The target is a metallo-beta-lactamase domain-containing protein from Panagrolaimus davidi.

Target sequence: MLLLFQSNSTFLTPNVKIIKTPGHTSEDISVIVSNTDKYGTIAISGDIFISDKDIDFPMMWKKFSHDIHEQEHSRRELICAANFIVPGHGKVFKVSSEIKNGVNCGNNENGRNHGFSRGRFN

Starting minibinder: MSSDSGLSPEERRARIIVAFLNRMSPDEQVEVLAEAASDRFPGVRSPDSFLRRALRIALERRRERGRRAS

Here is the predicted structure of the unmutated complex.
Amino acid sequence: MLLLFQSNSTFLTPNVKIIKTPGHTSEDISVIVSNTDKYGTIAISGDIFISDKDIDFPMMWKKFSHDIHEQEHSRRELICAANFIVPGHGKVFKVSSEIKNGVNCGNNENGRNHGFSRGRFN
Amino acid sequence: MSSDSGLSPEERRARIIVAFLNRMSPDEQVEVLAEAASDRFPGVRSPDSFLRRALRIALERRRERGRRAS
Repeated sequence: MLLLFQSNSTFLTPNVKIIKTPGHTSEDISVIVSNTDKYGTIAISGDIFISDKDIDFPMMWKKFSHDIHEQEHSRRELICAANFIVPGHGKVFKVSSEIKNGVNCGNNENGRNHGFSRGRFN
Repeated sequence: MSSDSGLSPEERRARIIVAFLNRMSPDEQVEVLAEAASDRFPGVRSPDSFLRRALRIALERRRERGRRAS
């Protein structure tokens, strides 16, 4: 509690977590609410997501972004954490398995680099 | 002067909104927090401004449930 804003994430209650999701501005936050009856886990993103349409039309959010790389990382964190997202300028939308696969939520980097099994390294 | 130097104003507001949120279902928490983050409140940039909005909305919803037209 005392260091609410020093970490990247902080629980307000067992169900409510605030996370730092910079990119649209340098100071954006998002709020994740878990264990809801309607949504399971839902992320309230502000303008990290402008609307559900900015997934298919990335320029909708990129042209207003303070830092595109930070915002893309923030968007990925929210996609991977939530079943639903409340965007800044639109209706709540479901984070489909297609959307989650599009940002590789379950994958580490070992997949298909060179087709080799990974040996040990020095 | 005062001896509350252990908590920042942001931390105090967080404690107050936590007390309100703990009286709500998770679905009601979503409604309050989504409204606090909505574009109708320009300048939601920091955790503190967000929490101030959330608290105001929580209080207003509580008054509406009371529906006292005194």

All structures and binding effects here are computed predictions, plausible but unmeasured.

## Round 1

The binder takes Ala14Ile, Ala37Met and Ser46Asn. Ala14 in helix 1 grazes target Leu4, Ala37 in helix 2 grazes target Ile44, and loop residue Ser46 has no stable partner.

Predicted binding is stronger, and this design becomes the parent. Ile14 packs against target Leu4, Met37 reaches target Ile29, Ile44 and Gly46, and Asn46 stays unengaged. The longer nonpolar side chains probably cover surface that alanine leaves bare.

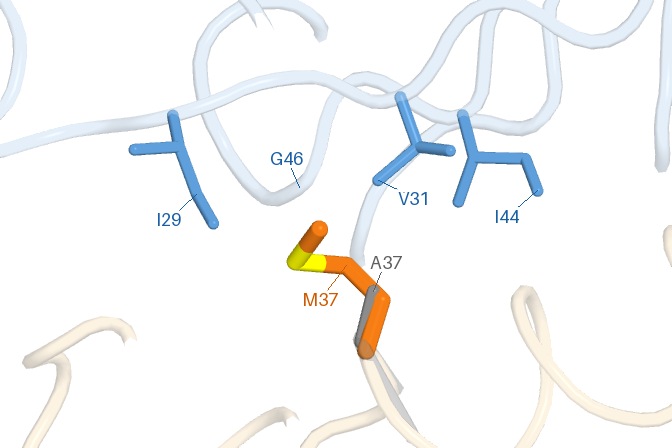
Ala37Met beside target Ile29, Val31, Ile44 and Gly46, with the old side chain gray, the new one orange and target residues blue. The close-ups each come from a single predicted structure, whose polar contacts are dashed; the text counts only contacts that most of the models share.

## Round 2

Next come Leu21Glu, Met37Trp and Asp48Met. Leu21 in helix 1 rests on target Thr13, Met37 spans target Ile29, Ile44 and Gly46, and Asp48 in helix 3 has no lasting contact.

Predicted affinity falls sharply, so the parent stays. The binder shifts, Glu21 loses target Thr13, Trp37 loses target Ile29, and Met48 finds no partner. Charge at 21 and bulk at 37 are both plausible causes.

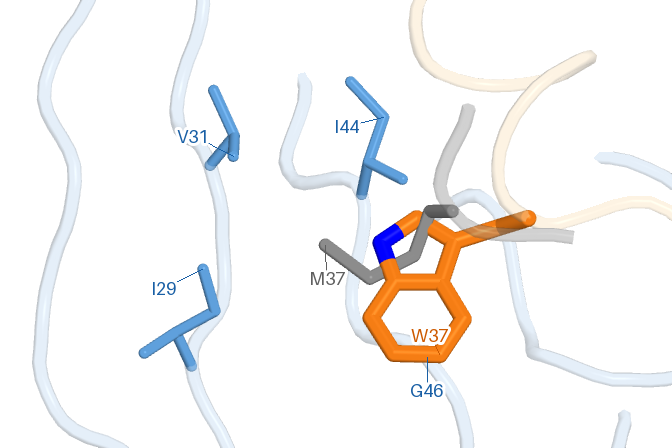
Met37Trp with target Ile29, Val31, Ile44 and Gly46.

## Round 3

This round combines Leu21Phe, Asp27His and Gln29Glu. Leu21 touches target Thr13. In helix 2, Asp27 hydrogen-bonds to the backbone of target Asp37 and Lys38, despite Asp37's like charge, and Gln29 hydrogen-bonds to target Asn15.

The calculation strongly disfavors the set, which is dropped. It yields no reliable bound structure, so contacts cannot explain the result.

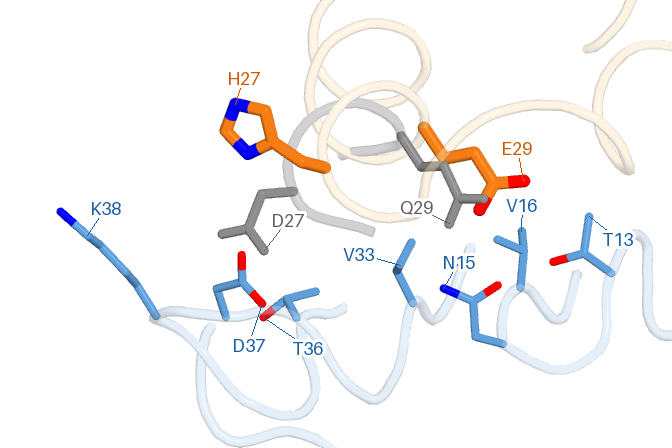
Gln29Glu and Asp27His near target Asn15, Thr36, Asp37 and Lys38.

## Round 4

The mutations are Leu21Ala, Asp48Phe and Phe50Ile. Leu21 contacts target Thr13, Asp48 is free, and Phe50 in helix 3 lies against target Ile29 and Val31.

The modelled interaction gets weaker, and the parent is kept. Ala21 still meets target Thr13 and Phe48 brushes target Leu2, but Ile50 retains only target Ile29. Smaller residues at 21 and 50 may fill the interface less well.

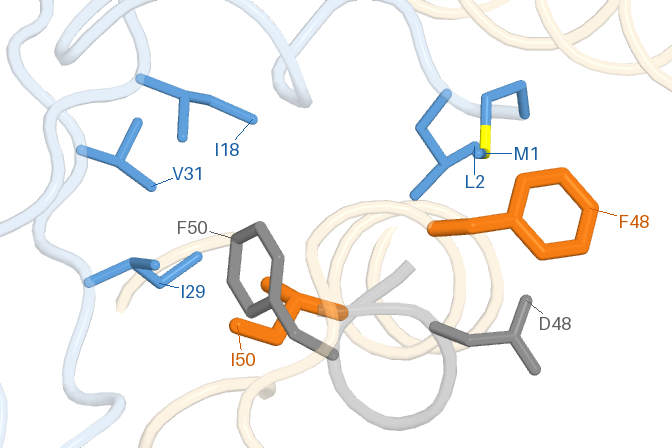
Phe50Ile and Asp48Phe with target Leu2, Ile18, Ile29 and Val31.

## Round 5

Asp27Glu and Asp39Glu lengthen two acids. Asp27 bonds to the target backbone at Asp37 and Lys38, while loop residue Asp39 sits against target His89, near target Asp47.

Predicted binding is essentially unchanged, and neither is kept. Glu27 retains the bond to target Asp37, and Glu39 only skims target Gly88 and His89. Less repulsion from target Asp47 may offset the lost contacts.

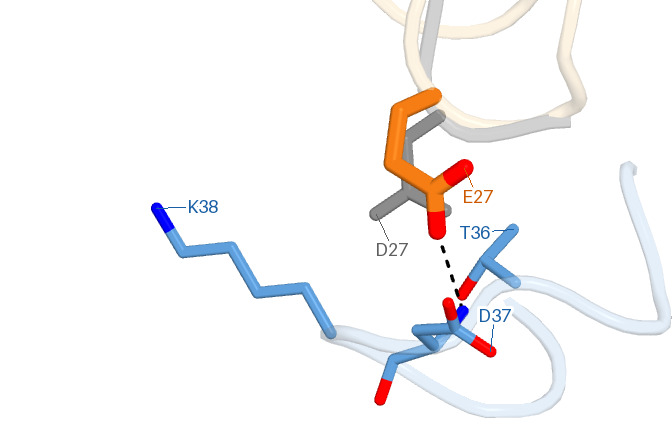
Asp27Glu beside target Thr36, Asp37 and Lys38.

## Round 6

Gly43Arg and Arg45Gln alter the binder loop. Gly43 has no steady partner, and Arg45 leans on target Thr25.

Predicted affinity holds level, and the parent stands. Arg43 stays unengaged and Gln45 grazes target Glu27, suggesting that neither position contributes much.

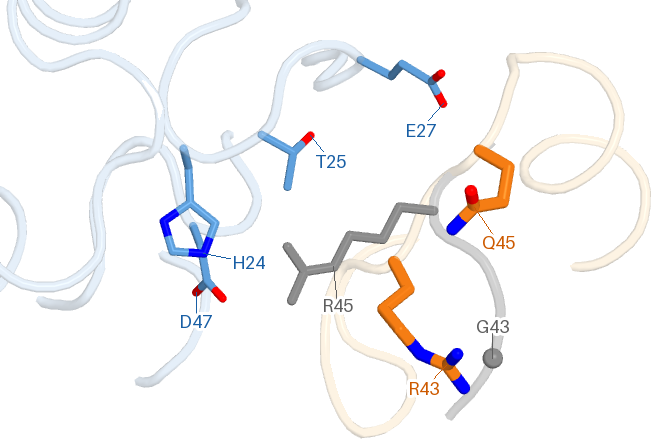
Arg45Gln and Gly43Arg near target His24, Thr25, Glu27 and Asp47.

## Round 7

Leu21Met, Met37Gln and Arg45Ala are tried together. Leu21 touches target Thr13, Met37 covers target Ile29, Ile44 and Gly46, and Arg45 meets target Thr25.

The set is predicted to weaken binding and is discarded. Met21 keeps its contact, while Ala45 makes only glancing ones. Gln37 hydrogen-bonds to the backbone of target Gly46, Val86 and Pro87 but loses target Ile29. Those bonds may not repay the cost of burying a polar amide.

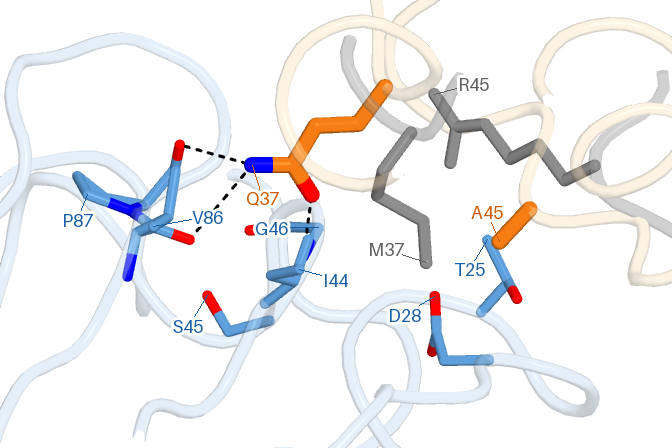
Met37Gln and Arg45Ala with target Thr25, Ile44, Gly46, Val86 and Pro87.

## Round 8

Helix 2 receives Asp27Asn and Ala34Phe. Asp27 bonds to the backbone of target Asp37 and Lys38, and Ala34 sits against target Ile44.

Predicted binding is much weaker, leaving the parent in place. Asn27 bonds to target Asp37 but loses Lys38. Phe34 adds target Val86, while binder Met37 loses target Gly46. The ring may crowd the helix, though Asn27 could share the blame.

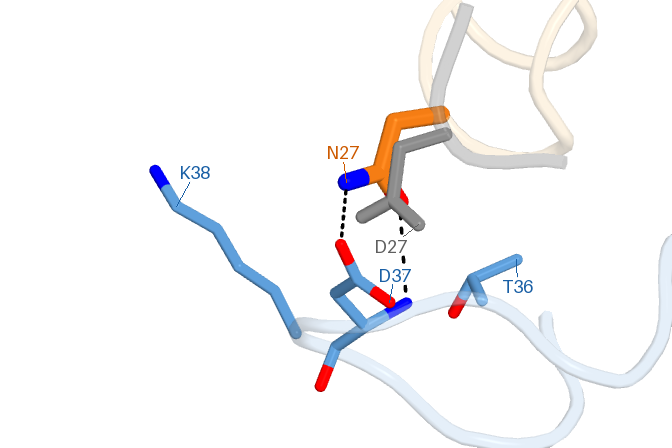
Asp27Asn beside target Thr36, Asp37 and Lys38.

## Round 9

The binder takes Val18Ser, Asn22Gln and Pro47Arg. In helix 1, Val18 packs against target Leu12 and Asn22 skims target Thr13 and Pro14. Pro47 in helix 3 touches target Phe5.

Predicted affinity rises, and all three enter the parent. Ser18 hydrogen-bonds to the backbone of target Leu12, Arg47 packs against and bonds to target Thr10, and Gln22 remains marginal. Binder Ile14 now covers target Leu12. Satisfying polar groups on these target strands probably helps, though no mutation is isolated.

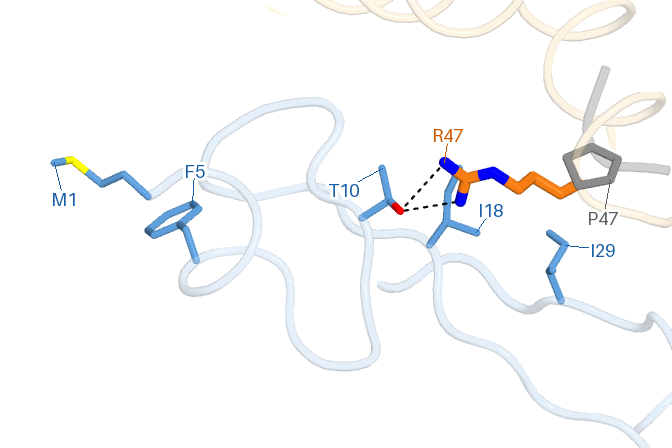
Pro47Arg with target Phe5, Thr10, Ile18 and Ile29.

## Round 10

Ser18Pro, Ala34Phe and Leu51Phe span all three helices. Ser18 bonds to the backbone of target Leu12, Ala34 meets target Ile44, and Leu51 meets target Ile18.

The modelled interaction gets far weaker, so none is retained. Phe34 adds target Val86 and Phe51 adds target Phe5 and Leu12, but Pro18 cannot donate serine's hydrogen bond. Proline may also distort helix 1, where Ile14 loses target Leu12.

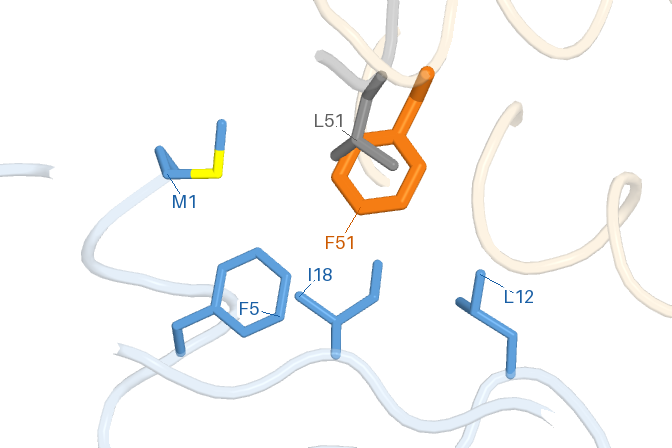
Leu51Phe beside target Phe5, Leu12 and Ile18.

## Round 11

Here Ser18Pro accompanies Phe50Trp and Leu51Val. Ser18 bonds to target Leu12, Phe50 covers target Leu12, Ile18, Ile29 and Val31, and Leu51 touches target Ile18.

This combination is heavily disfavored by the calculation and is dropped. The serine bond disappears, Trp50 loses target Leu12, and Val51 no longer reaches the target. Pro18 is again a suspect, alongside poorer packing by helix 3.

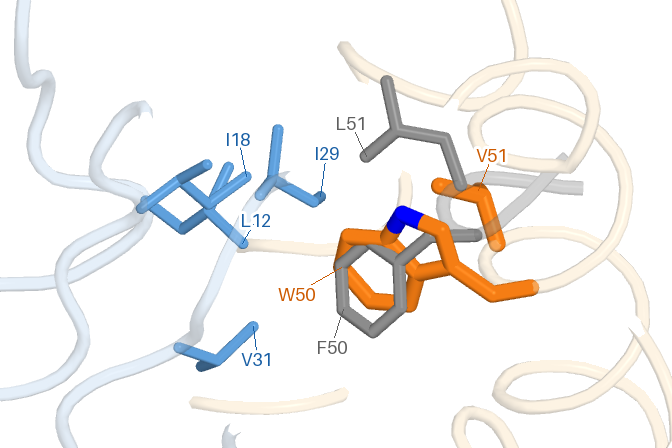
Phe50Trp and Leu51Val with target Leu12, Ile18, Ile29 and Val31.

## Round 12

The pair is Ile16Arg and Arg45Gln. Ile16 in helix 1 has no stable target contact, while Arg45 now forms a salt bridge with target Asp47.

Predicted binding stays about the same, as does the parent. Arg16 finds no partner, and Gln45 only brushes target Glu27, Asp28 and Ile29. The salt bridge seems dispensable, perhaps because water competes for both charges.

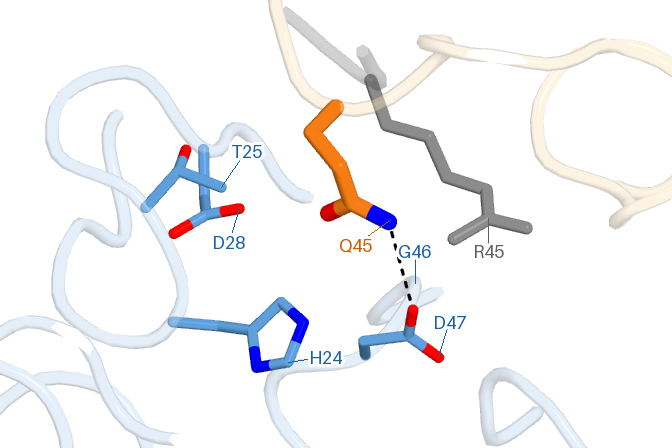
Arg45Gln near target Thr25, Asp28, Gly46 and Asp47.

## Round 13

Ile57Val and Gly66Arg change helix 3, at positions with no steady target contact.

The pair is predicted to strengthen binding and joins the parent. Neither new residue engages the target, so contacts do not explain the gain. Replacing glycine might stabilize the helix.

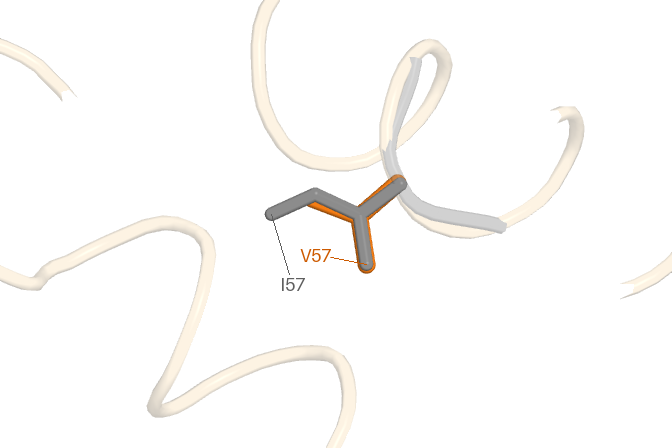
Ile57Val, with no target residue close enough to draw.

## Round 14

Leu21Trp is paired with Arg45Gln. Leu21 now nestles among target Leu12, Thr13 and Val16, and Arg45 bridges to target Asp47.

Predicted affinity drops steeply, and the parent is retained. Trp21 loses target Val16, Gln45 loses the salt bridge, and binder Ile14 and Asn46 lose target Leu12 and Glu27, respectively. Since Arg45Gln appeared harmless in rounds 6 and 12, the bulky tryptophan is the likelier cause.

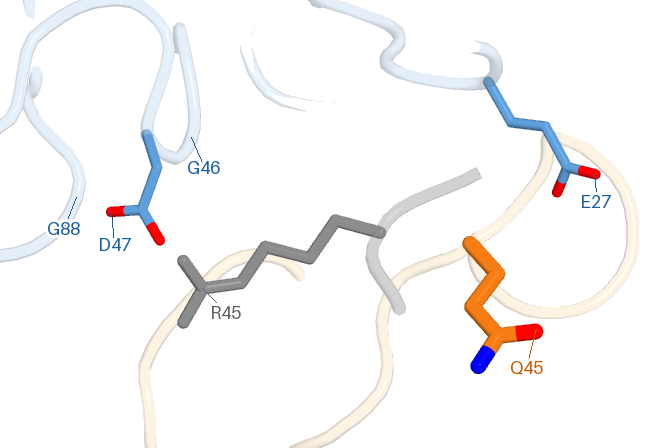
Arg45Gln with target Glu27, Gly46, Asp47 and Gly88.

## Round 15

The mutations are Glu11Ala, Leu21Phe and Asn46Asp. Glu11 in helix 1 is unengaged, Leu21 contacts target Leu12, Thr13 and Val16, and Asn46 hydrogen-bonds to target Glu27.

Predicted binding is weaker, so the set is dropped. Ala11 stays free, Phe21 keeps only target Leu12, and Asp46 puts a negative charge beside target Glu27. Poorer fit and repulsion may both contribute.

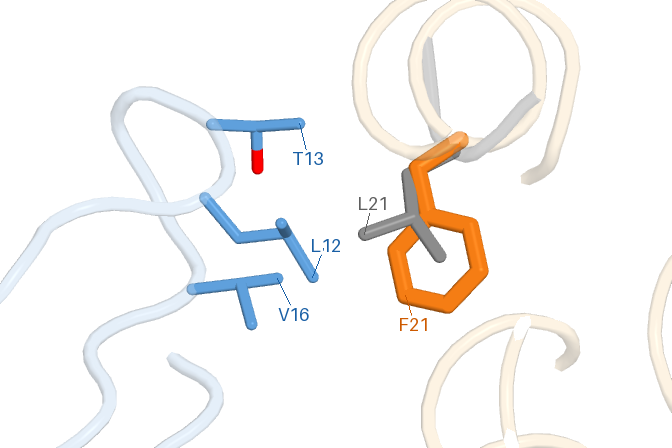
Leu21Phe beside target Leu12, Thr13 and Val16.

## Round 16

Gln29Arg and Arg47Gly replace residues that hydrogen-bond to target Asn15 and Thr10, respectively.

The calculation disfavors the pair, and the parent stays. Arg29 preserves its bond, but Gly47 gives up target Thr10 and merely grazes target Ile29. That loss is the likelier explanation.

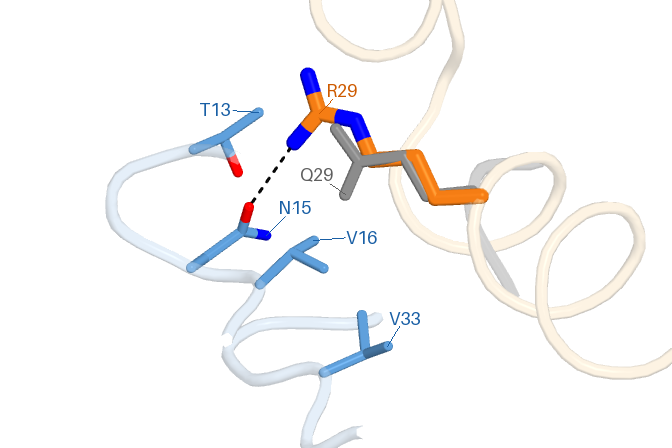
Gln29Arg near target Thr13, Asn15, Val16 and Val33.

## What the predictions favor

The best design comes from round 13 and carries Ala14Ile, Val18Ser, Asn22Gln, Ala37Met, Ser46Asn, Pro47Arg, Ile57Val and Gly66Arg. Its predicted binding is far stronger than the starting design's, with a confidently modelled interface.

Final sequence: MSSDSGLSPEERRIRIISAFLQRMSPDEQVEVLAEAMSDRFPGVRNRDSFLRRALRVALERRRERRRRAS

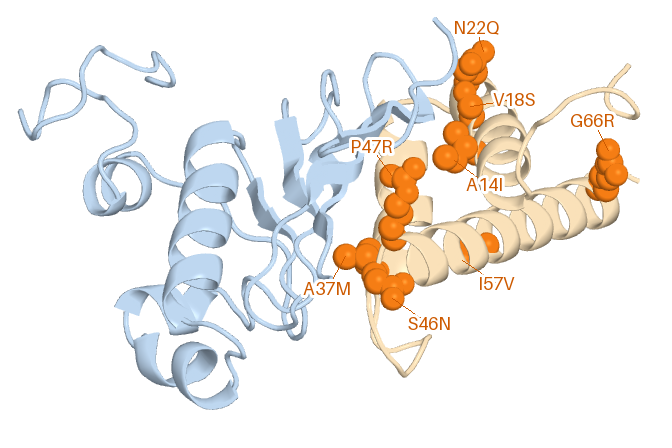
The final complex, with the target pale blue, the binder pale orange and side chains that differ from the start as orange spheres.

The predictions favor well-fitted nonpolar side chains over the target's strands. Binder Ile14 and Leu21 cover target Leu12, while binder Val30, Ala34 and Met37 cover target Val33, Ile42, Ile44 and Ile29. Binder Phe50 and Leu51 meet target Ile18, with the ring also reaching target Ile29 and Val31.

Around this core, they favor hydrogen bonding: binder Ser18 and Asp27 to the target backbone, and binder Gln29, Asn46 and Arg47 to target Asn15, Glu27 and Thr10. Binder position 45 appears to tolerate glutamine.

Designs are disfavored when they replace the binder's Leu21 or Phe50, or carry proline at 18, phenylalanine at 34, tryptophan or glutamine at 37, aspartate at 46 or glycine at 47. Because mutations always come in groups, each of these preferences remains an inference.